The target is an Hpt domain-containing protein from Pseudomonas aeruginosa.

Target sequence: MTPDQMRDASLLELFRLEAEAQTQVLNAGLMALERSPTQADQLEACMRAAHSLKGAARIVGLDAGVRVAHVMEDCLVEAQDGRQC

Starting nanobody, numbered sequentially along the chain: QVQLVESGGGLVQAGGSLRLSCAASGYTDGILAMGWFRQAPGKEREGVAAMTLASGVTLYADSVKGRFTISRDKGKNTVYLQMDSLKPEDTATYYCAAIEVDDGGGIIAHWGQGTQVTVSS

The two are predicted to dock like this:
Amino acid sequence: MTPDQMRDASLLELFRLEAEAQTQVLNAGLMALERSPTQADQLEACMRAAHSLKGAARIVGLDAGVRVAHVMEDCLVEAQDGRQC
Amino acid sequence: QVQLVESGGGLVQAGGSLRLSCAASGYTDGILAMGWFRQAPGKEREGVAAMTLASGVTLYADSVKGRFTISRDKGKNTVYLQMDSLKPEDTATYYCAAIEVDDGGGIIAHWGQGTQVTVSS
């Protein structure tokens, strides 16, 4: 069962749509953080969005998207700890 | 180490409804999507419905659009498949799936044991 489900065209489409949605969430969250950089709820939401974007980008094979999402995730972890990216 | 427990299958007359449930437990932090697949005897397994857990994006097979609805409880790793206007051709074993990804971009699927849905004329 595993090999045929790994490359299902429906799953690729699902995760392409997920990546688009999570990019919008991340954009909105980063704009909100520019106004209020220390809101814990906004930082957490951006972390979840970056993590989800990284997963979706891996599935659809967007290597640049994986790297960008990973860097954003690292920056958001630093911001939660009160550090600058 | 993800366990999936399905419920809600059974026998129903054409035109009737069933609601399937799938509860995920164990180490669930990496799950990106959950969904339903089905397989009738002598046929290939086919995807029925799936949704992503972060955005809630859904896709449906053309054969079930407008009749089936996938949903989840917020904050829980339980997904549902509401099946309305059931037809004899919907008869199959329905499998819940939980989807993760490994570091190399490979899809990892966890499967339930399946629940039988039988739709009589």

All structures and binding effects described here are computed predictions, and none has been measured.

What happens when the binder's CDR2 takes the mutation T52V?

Prediction: A large loss, with no reliable binding pose. T52 lies against the target's L14 and E18 and hydrogen-bonds to E18. Valine is similar in size but has no hydroxyl, which suggests that this glutamate needs a polar partner here.

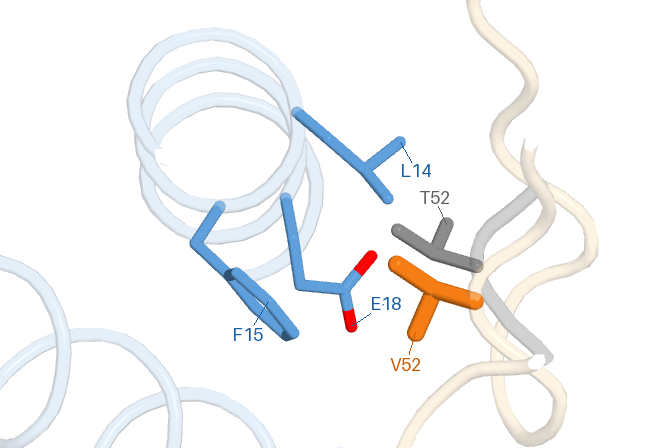
T52V beside the target's L14, F15 and E18, with the old side chain gray, the new one orange and target residues blue. Dashes in these pictures mark polar contacts in a single prediction; a bond that most other predictions lack is treated as absent in the text.

How does S55K, in the same loop, affect the starting design?

Prediction: It is expected to reduce affinity. S55 hydrogen-bonds to the target's E18 and Q22, while the lysine mutant has no dependable pose. A positive charge might seem to suit E18, but lysine is probably too long to replace serine's short-range bonds.

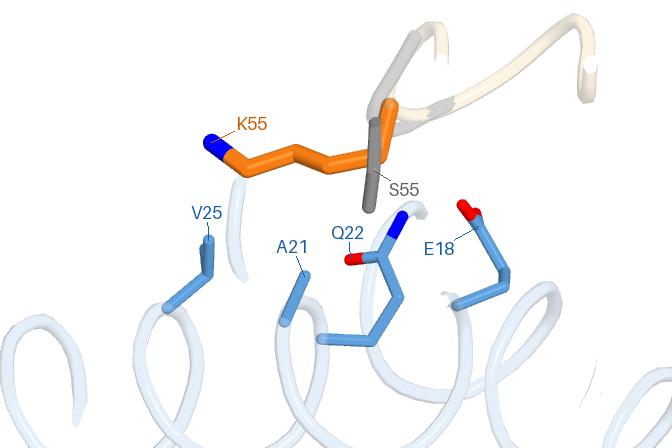
S55K with the target's E18, A21, Q22 and V25.

Does a negative charge from T58D, also in CDR2, make a difference?

Prediction: The mutation is predicted to be tolerated, with binding about unchanged. Threonine and aspartate alike only graze the target's L14, so this side chain seems to matter little. The starting design stays.

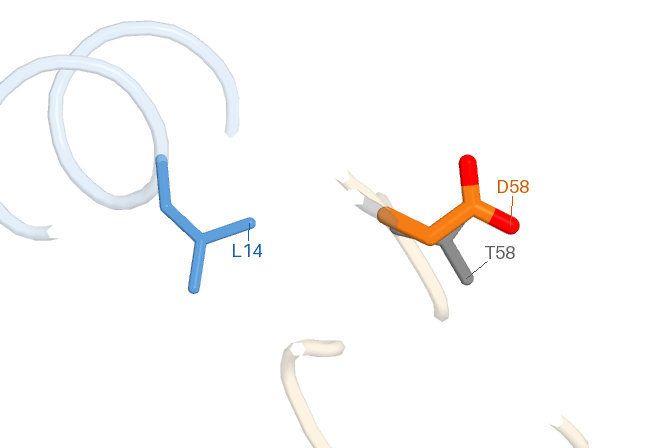
T58D near the target's L14.

What about lengthening the neighbouring side chain with V57L?

Prediction: Predicted binding is stronger, and this mutant becomes the current lead. Valine rests on the target's L14 and L17, whereas leucine covers L17 and E18, plausibly fitting this helix better. CDR3 also adjusts, picking up the target's M6 and R7 while the binder's I107 leaves the target's I59, so the benefit may not be purely local.

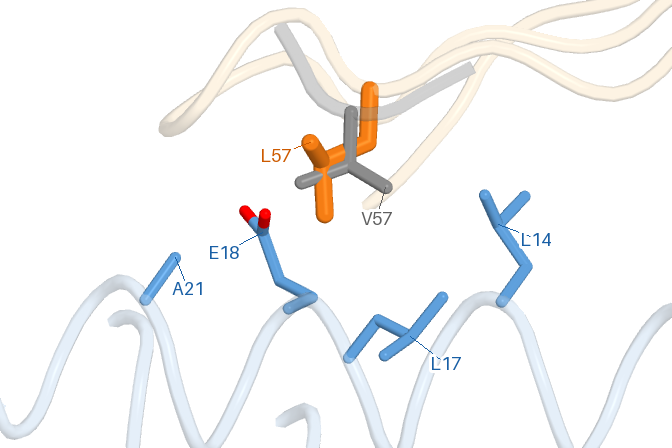
V57L among the target's L14, L17, E18 and A21.

How does the current lead respond to D102I in CDR3?

Prediction: The mutation is predicted to diminish binding. Either residue merely brushes the target's R58, so local contacts do not explain the loss. Elsewhere, CDR3 gives up its contacts with the target's M6 and R7 and returns to I59, hinting that aspartate influences the loop's shape.

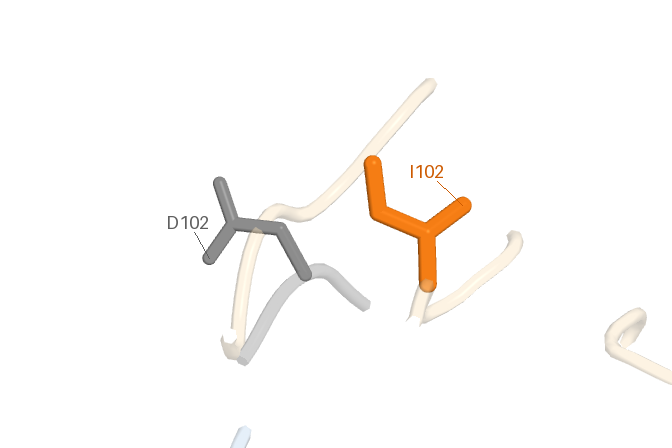
D102I with the old binder laid onto the new pose and no target residue close enough to draw.

What follows from combining D29Q, G30S and L32I in CDR1?

Prediction: A predicted gain, and all three mutations enter the current lead. Position 29 still only skims the target's H51, but S30 forms a backbone hydrogen bond to it that glycine did not. I32 keeps the contact with the target's G55 while dropping F15 and I59. The pose shifts, moving the binder's V101 from the target's R58 onto H51 and K54. The new seating may explain the gain, though no single mutation can be credited.

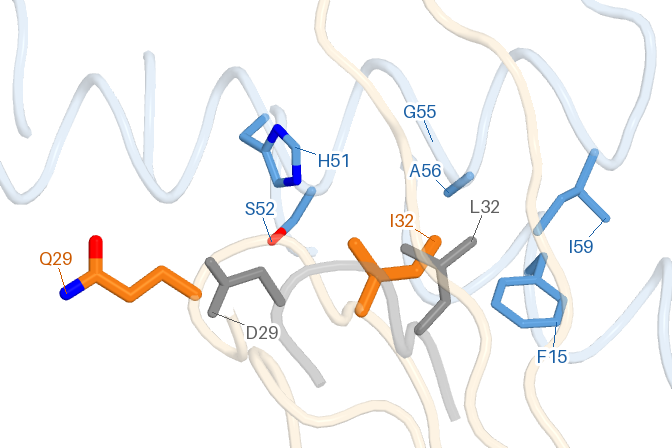
L32I and D29Q with the target's F15, H51, S52, G55, A56 and I59.

Suppose S55W is paired with I32L and L57V, which restore two starting residues. What then?

Prediction: The combination is predicted to be severely damaging, and no credible pose emerges. The current lead uses S55 to hydrogen-bond to the target's E18 and Q22, I32 to touch G55, and L57 to cover L17 and E18. Bulky tryptophan is a natural suspect, since lysine also fares poorly there, but the reversions may contribute.

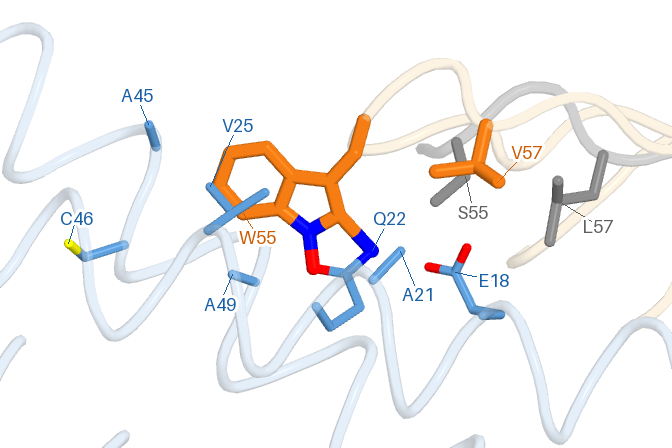
S55W and L57V with target residues including E18, A21, Q22 and V25.

What does removing a CDR3 side chain through V101G do?

Prediction: It is expected to reduce affinity sharply. V101 nestles against the target's H51, K54 and G55 and makes a backbone hydrogen bond to H51. Glycine is left with glancing contacts to R58 and I59. The pose moves, and the binder's S30, D103 and G105 lose backbone bonds to the target. Valine appears to anchor the loop, filling the space over a target glycine.

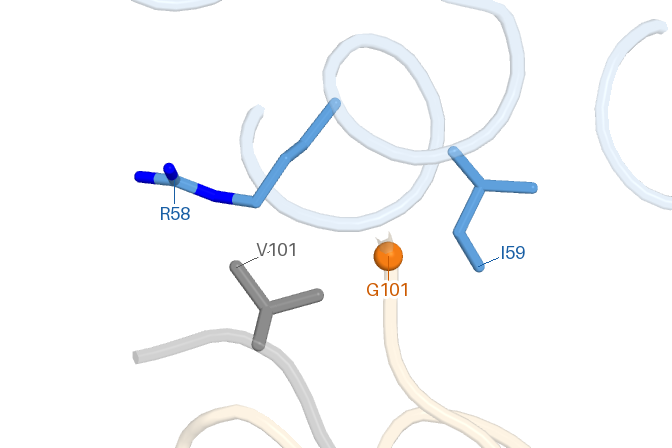
V101G near the target's R58 and I59, with the old binder laid onto the new pose.

How do T52R in CDR2 and G105W in CDR3 fare together?

Prediction: Predicted binding is far weaker, with no trustworthy pose. T52 fits against the target's L14, F15 and E18, hydrogen-bonding to E18, and G105 makes a backbone bond to the target's R58. Either large replacement could crowd its site, and their effects cannot be separated.

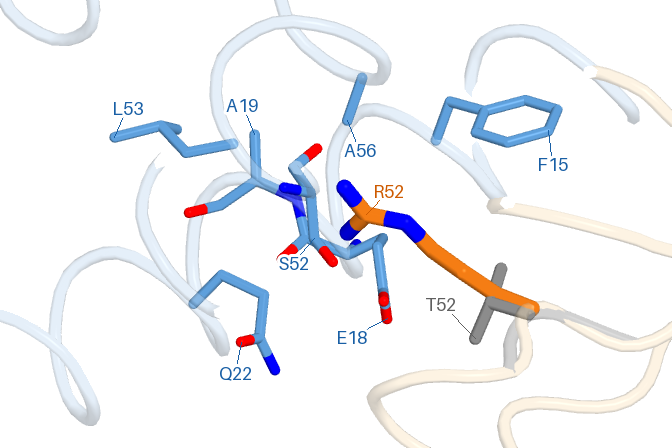
T52R laid onto the earlier design's pose, with target residues including F15, E18, Q22 and S52.

What is the effect of I32N in CDR1 with G104I in CDR3?

Prediction: A large predicted loss. N32 still touches the target's G55, adds I59 and hydrogen-bonds to the backbone of the target's S52, while position 104 remains marginal to R58. However, the binder's S30 loses its bond to the target's H51, and V101 slips from H51 and K54 toward R58. The new bond apparently cannot offset this rearrangement, which either mutation might cause.

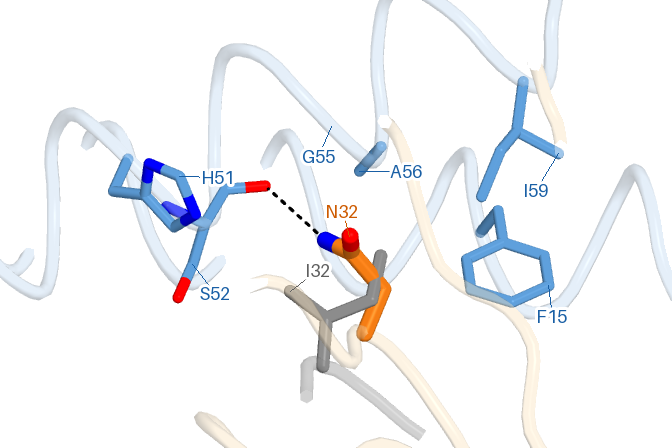
I32N with the target's F15, H51, S52, G55, A56 and I59.

What do L59S in CDR2 and D103Y in CDR3 do as a pair?

Prediction: They are expected to enhance affinity, and both join the current lead. S59 keeps the contact with the target's L14 but gives up S10 and L11. Y103 preserves aspartate's backbone bond to the target's K54, adds one to H70, leans on H70 and hydrogen-bonds to D74. A ring tipped with a hydroxyl suits a histidine beside an acid, making tyrosine the likelier contributor, although neither mutation is tested alone.

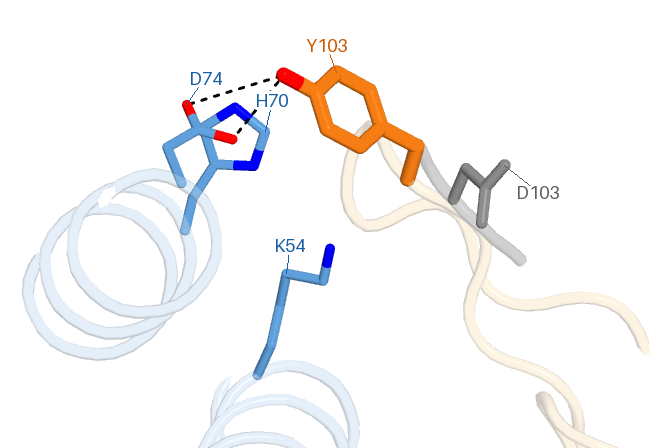
D103Y with the target's K54, H70 and D74.

How does the binder handle A54D in CDR2 along with I99F and G105D in CDR3?

Prediction: The set is predicted to be damaging. A54 rests on the target's Q22, whereas D54 makes a salt bridge with R48 and a hydrogen bond to S52 but sits close to the like-charged E18. F99 settles on the target's M1, which isoleucine hardly reaches. D105 keeps the backbone bond to the target's R58, adding a salt bridge with K54 and contacts with V66 and H70. Meanwhile, the binder's D102 and Y103 lose backbone bonds to K54 and H70, respectively. Repulsion and a disturbed loop may outweigh the new attractions.

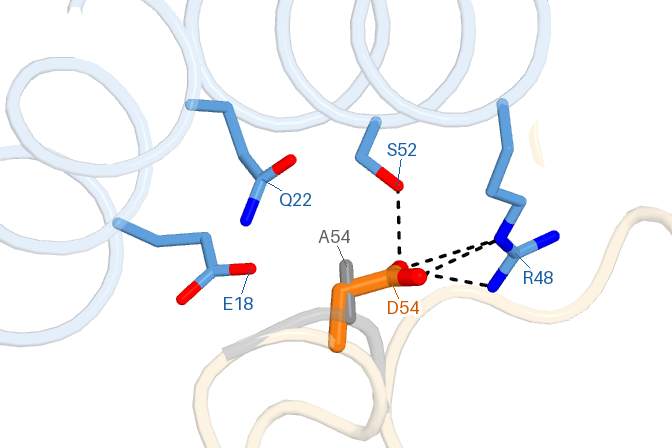
A54D with the target's E18, Q22, R48 and S52.

What results from S55P in CDR2 combined with Y103G in CDR3?

Prediction: The pair is predicted to diminish binding greatly. Proline, lacking both a hydroxyl and a backbone NH, loses serine's hydrogen bonds to the target's E18 and Q22. G103 retains the backbone bond to the target's K54 but lets go of H70 and D74. Separate patches weaken at once, so the cost is probably shared.

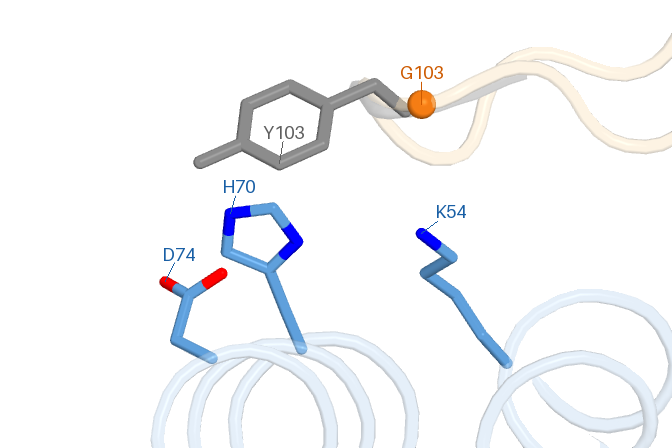
Y103G with the target's K54, H70 and D74.

What if I32K alone puts a positive charge into CDR1?

Prediction: Predicted binding is much weaker, and the mutant finds no reliable pose. I32 sits on the target's G55, near the hydrophobic F15 and I59. Burying a charge there is likely costly, and the asparagine mutant is also consistent with a preference for nonpolar side chains.

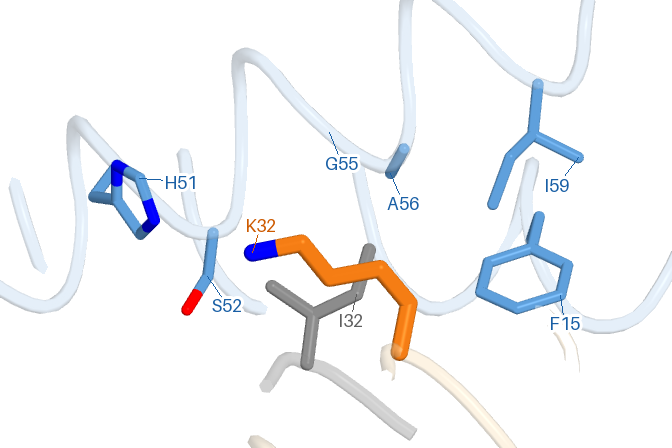
I32K with the target's F15, H51, S52, G55, A56 and I59.

And what does a lysine do in CDR3, as G104K?

Prediction: It is predicted to be tolerated, without real gain or loss, and is not carried forward. Like glycine, lysine scarcely meets the target's R58. The binder's Y103 loses its hydrogen bond to the target's D74, suggesting that this bond alone is not essential.

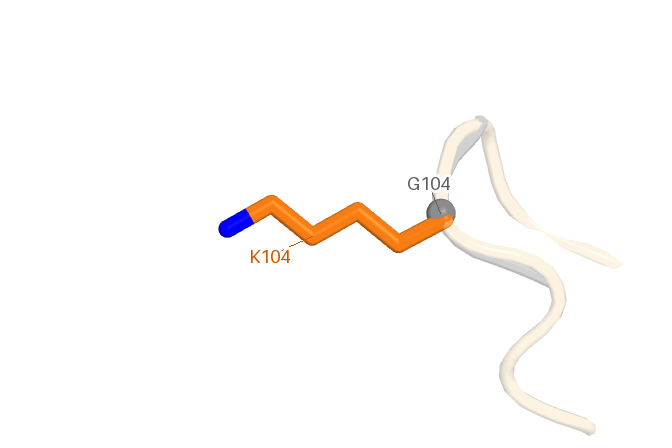
G104K, with no target residue close enough to draw.

How do the conservative CDR3 mutations V101I and Y103F compare with the current lead?

Prediction: Together they are expected to reduce affinity. I101 keeps the target's H51 and G55 and gains a backbone bond to H51, but loses K54. F103 retains its backbone bond to K54 yet trades the target's H70 and D74 for E73. The missing hydroxyl, the displaced ring or the larger residue at 101 could each contribute.

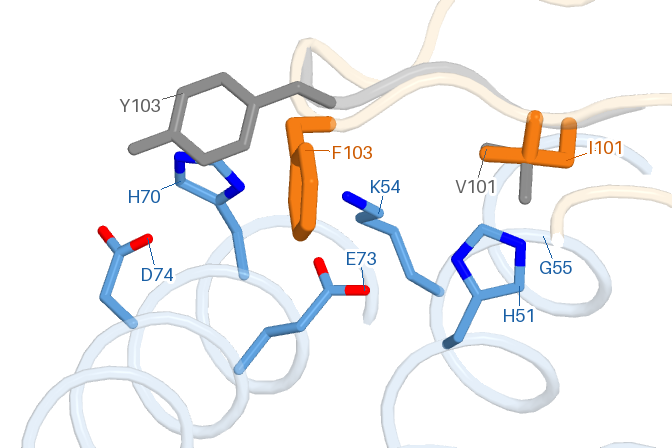
Y103F and V101I with the target's H51, K54, G55, H70, E73 and D74.

What comes of rewriting a stretch of CDR3 with Y103N, G104R and G105N?

Prediction: A predicted loss. N103 only grazes the target's K54 and H70, which tyrosine holds along with D74. R104 and N105 make no stable contact, so the backbone bond from 105 to the target's R58 disappears, as does the one from the binder's D102 to K54. This stretch seems to peel away from the target.

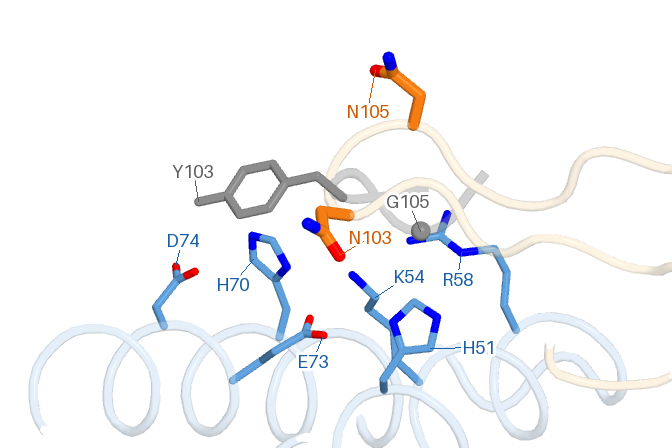
Y103N and G105N with the target's H51, K54, R58, H70, E73 and D74.

What does G105R do by itself in that loop?

Prediction: It is predicted to be highly damaging. Arginine loses glycine's backbone bond to the target's R58 and finds no lasting partner, while the binder's V101, D102 and Y103 all lose their hold on the target's K54. Repulsion from K54 and R58 is a plausible cause, as is the loss of glycine's flexibility.

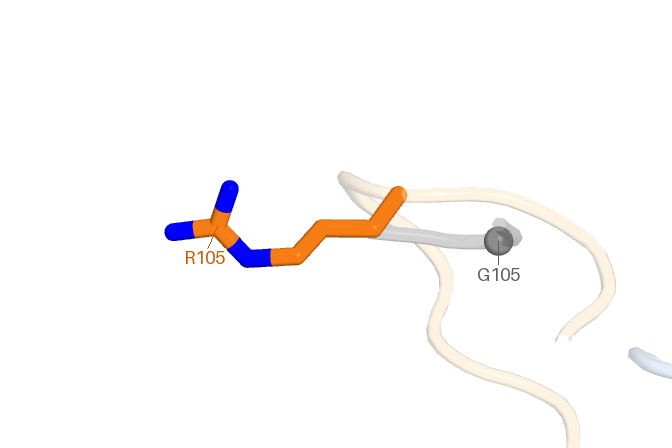
G105R with the old binder laid onto the new pose and no target residue close enough to draw.

The best design overall carries D29Q, G30S, L32I, V57L, L59S and D103Y. It has a confidently modelled interface and far stronger predicted binding than the start.

Final sequence: QVQLVESGGGLVQAGGSLRLSCAASGYTQSIIAMGWFRQAPGKEREGVAAMTLASGLTSYADSVKGRFTISRDKGKNTVYLQMDSLKPEDTATYYCAAIEVDYGGGIIAHWGQGTQVTVSS

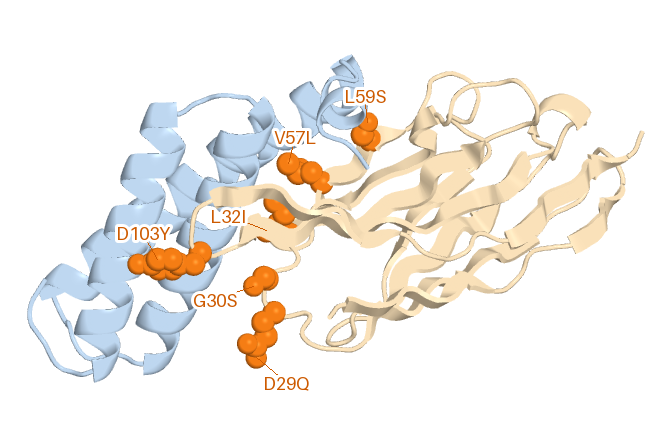
The final complex, with the target pale blue, the binder pale orange and side chains that differ from the start as orange spheres.

The predictions favor a binder that grips two helical surfaces. Against the target's L14, F15, L17, E18 and Q22, they favor short hydroxyl side chains at binder positions 52 and 55 for hydrogen bonding, with leucine at 57 for packing. Against the target's H51, K54, G55 and R58, they favor compact hydrophobic residues at binder positions 32 and 101, with backbone hydrogen bonds from S30, D102, Y103 and G105. Tyrosine at 103 extends that grip to the target's H70 and D74.

Binder positions 58 and 104 appear permissive. The predictions argue against removing the hydroxyl at 52, placing long or bulky residues at 55, putting lysine at 32 or arginine at 105, and stripping the side chain from 101. New salt bridges also deserve caution when they bring an acid near the target's E18 or disturb the backbone bonds of CDR3.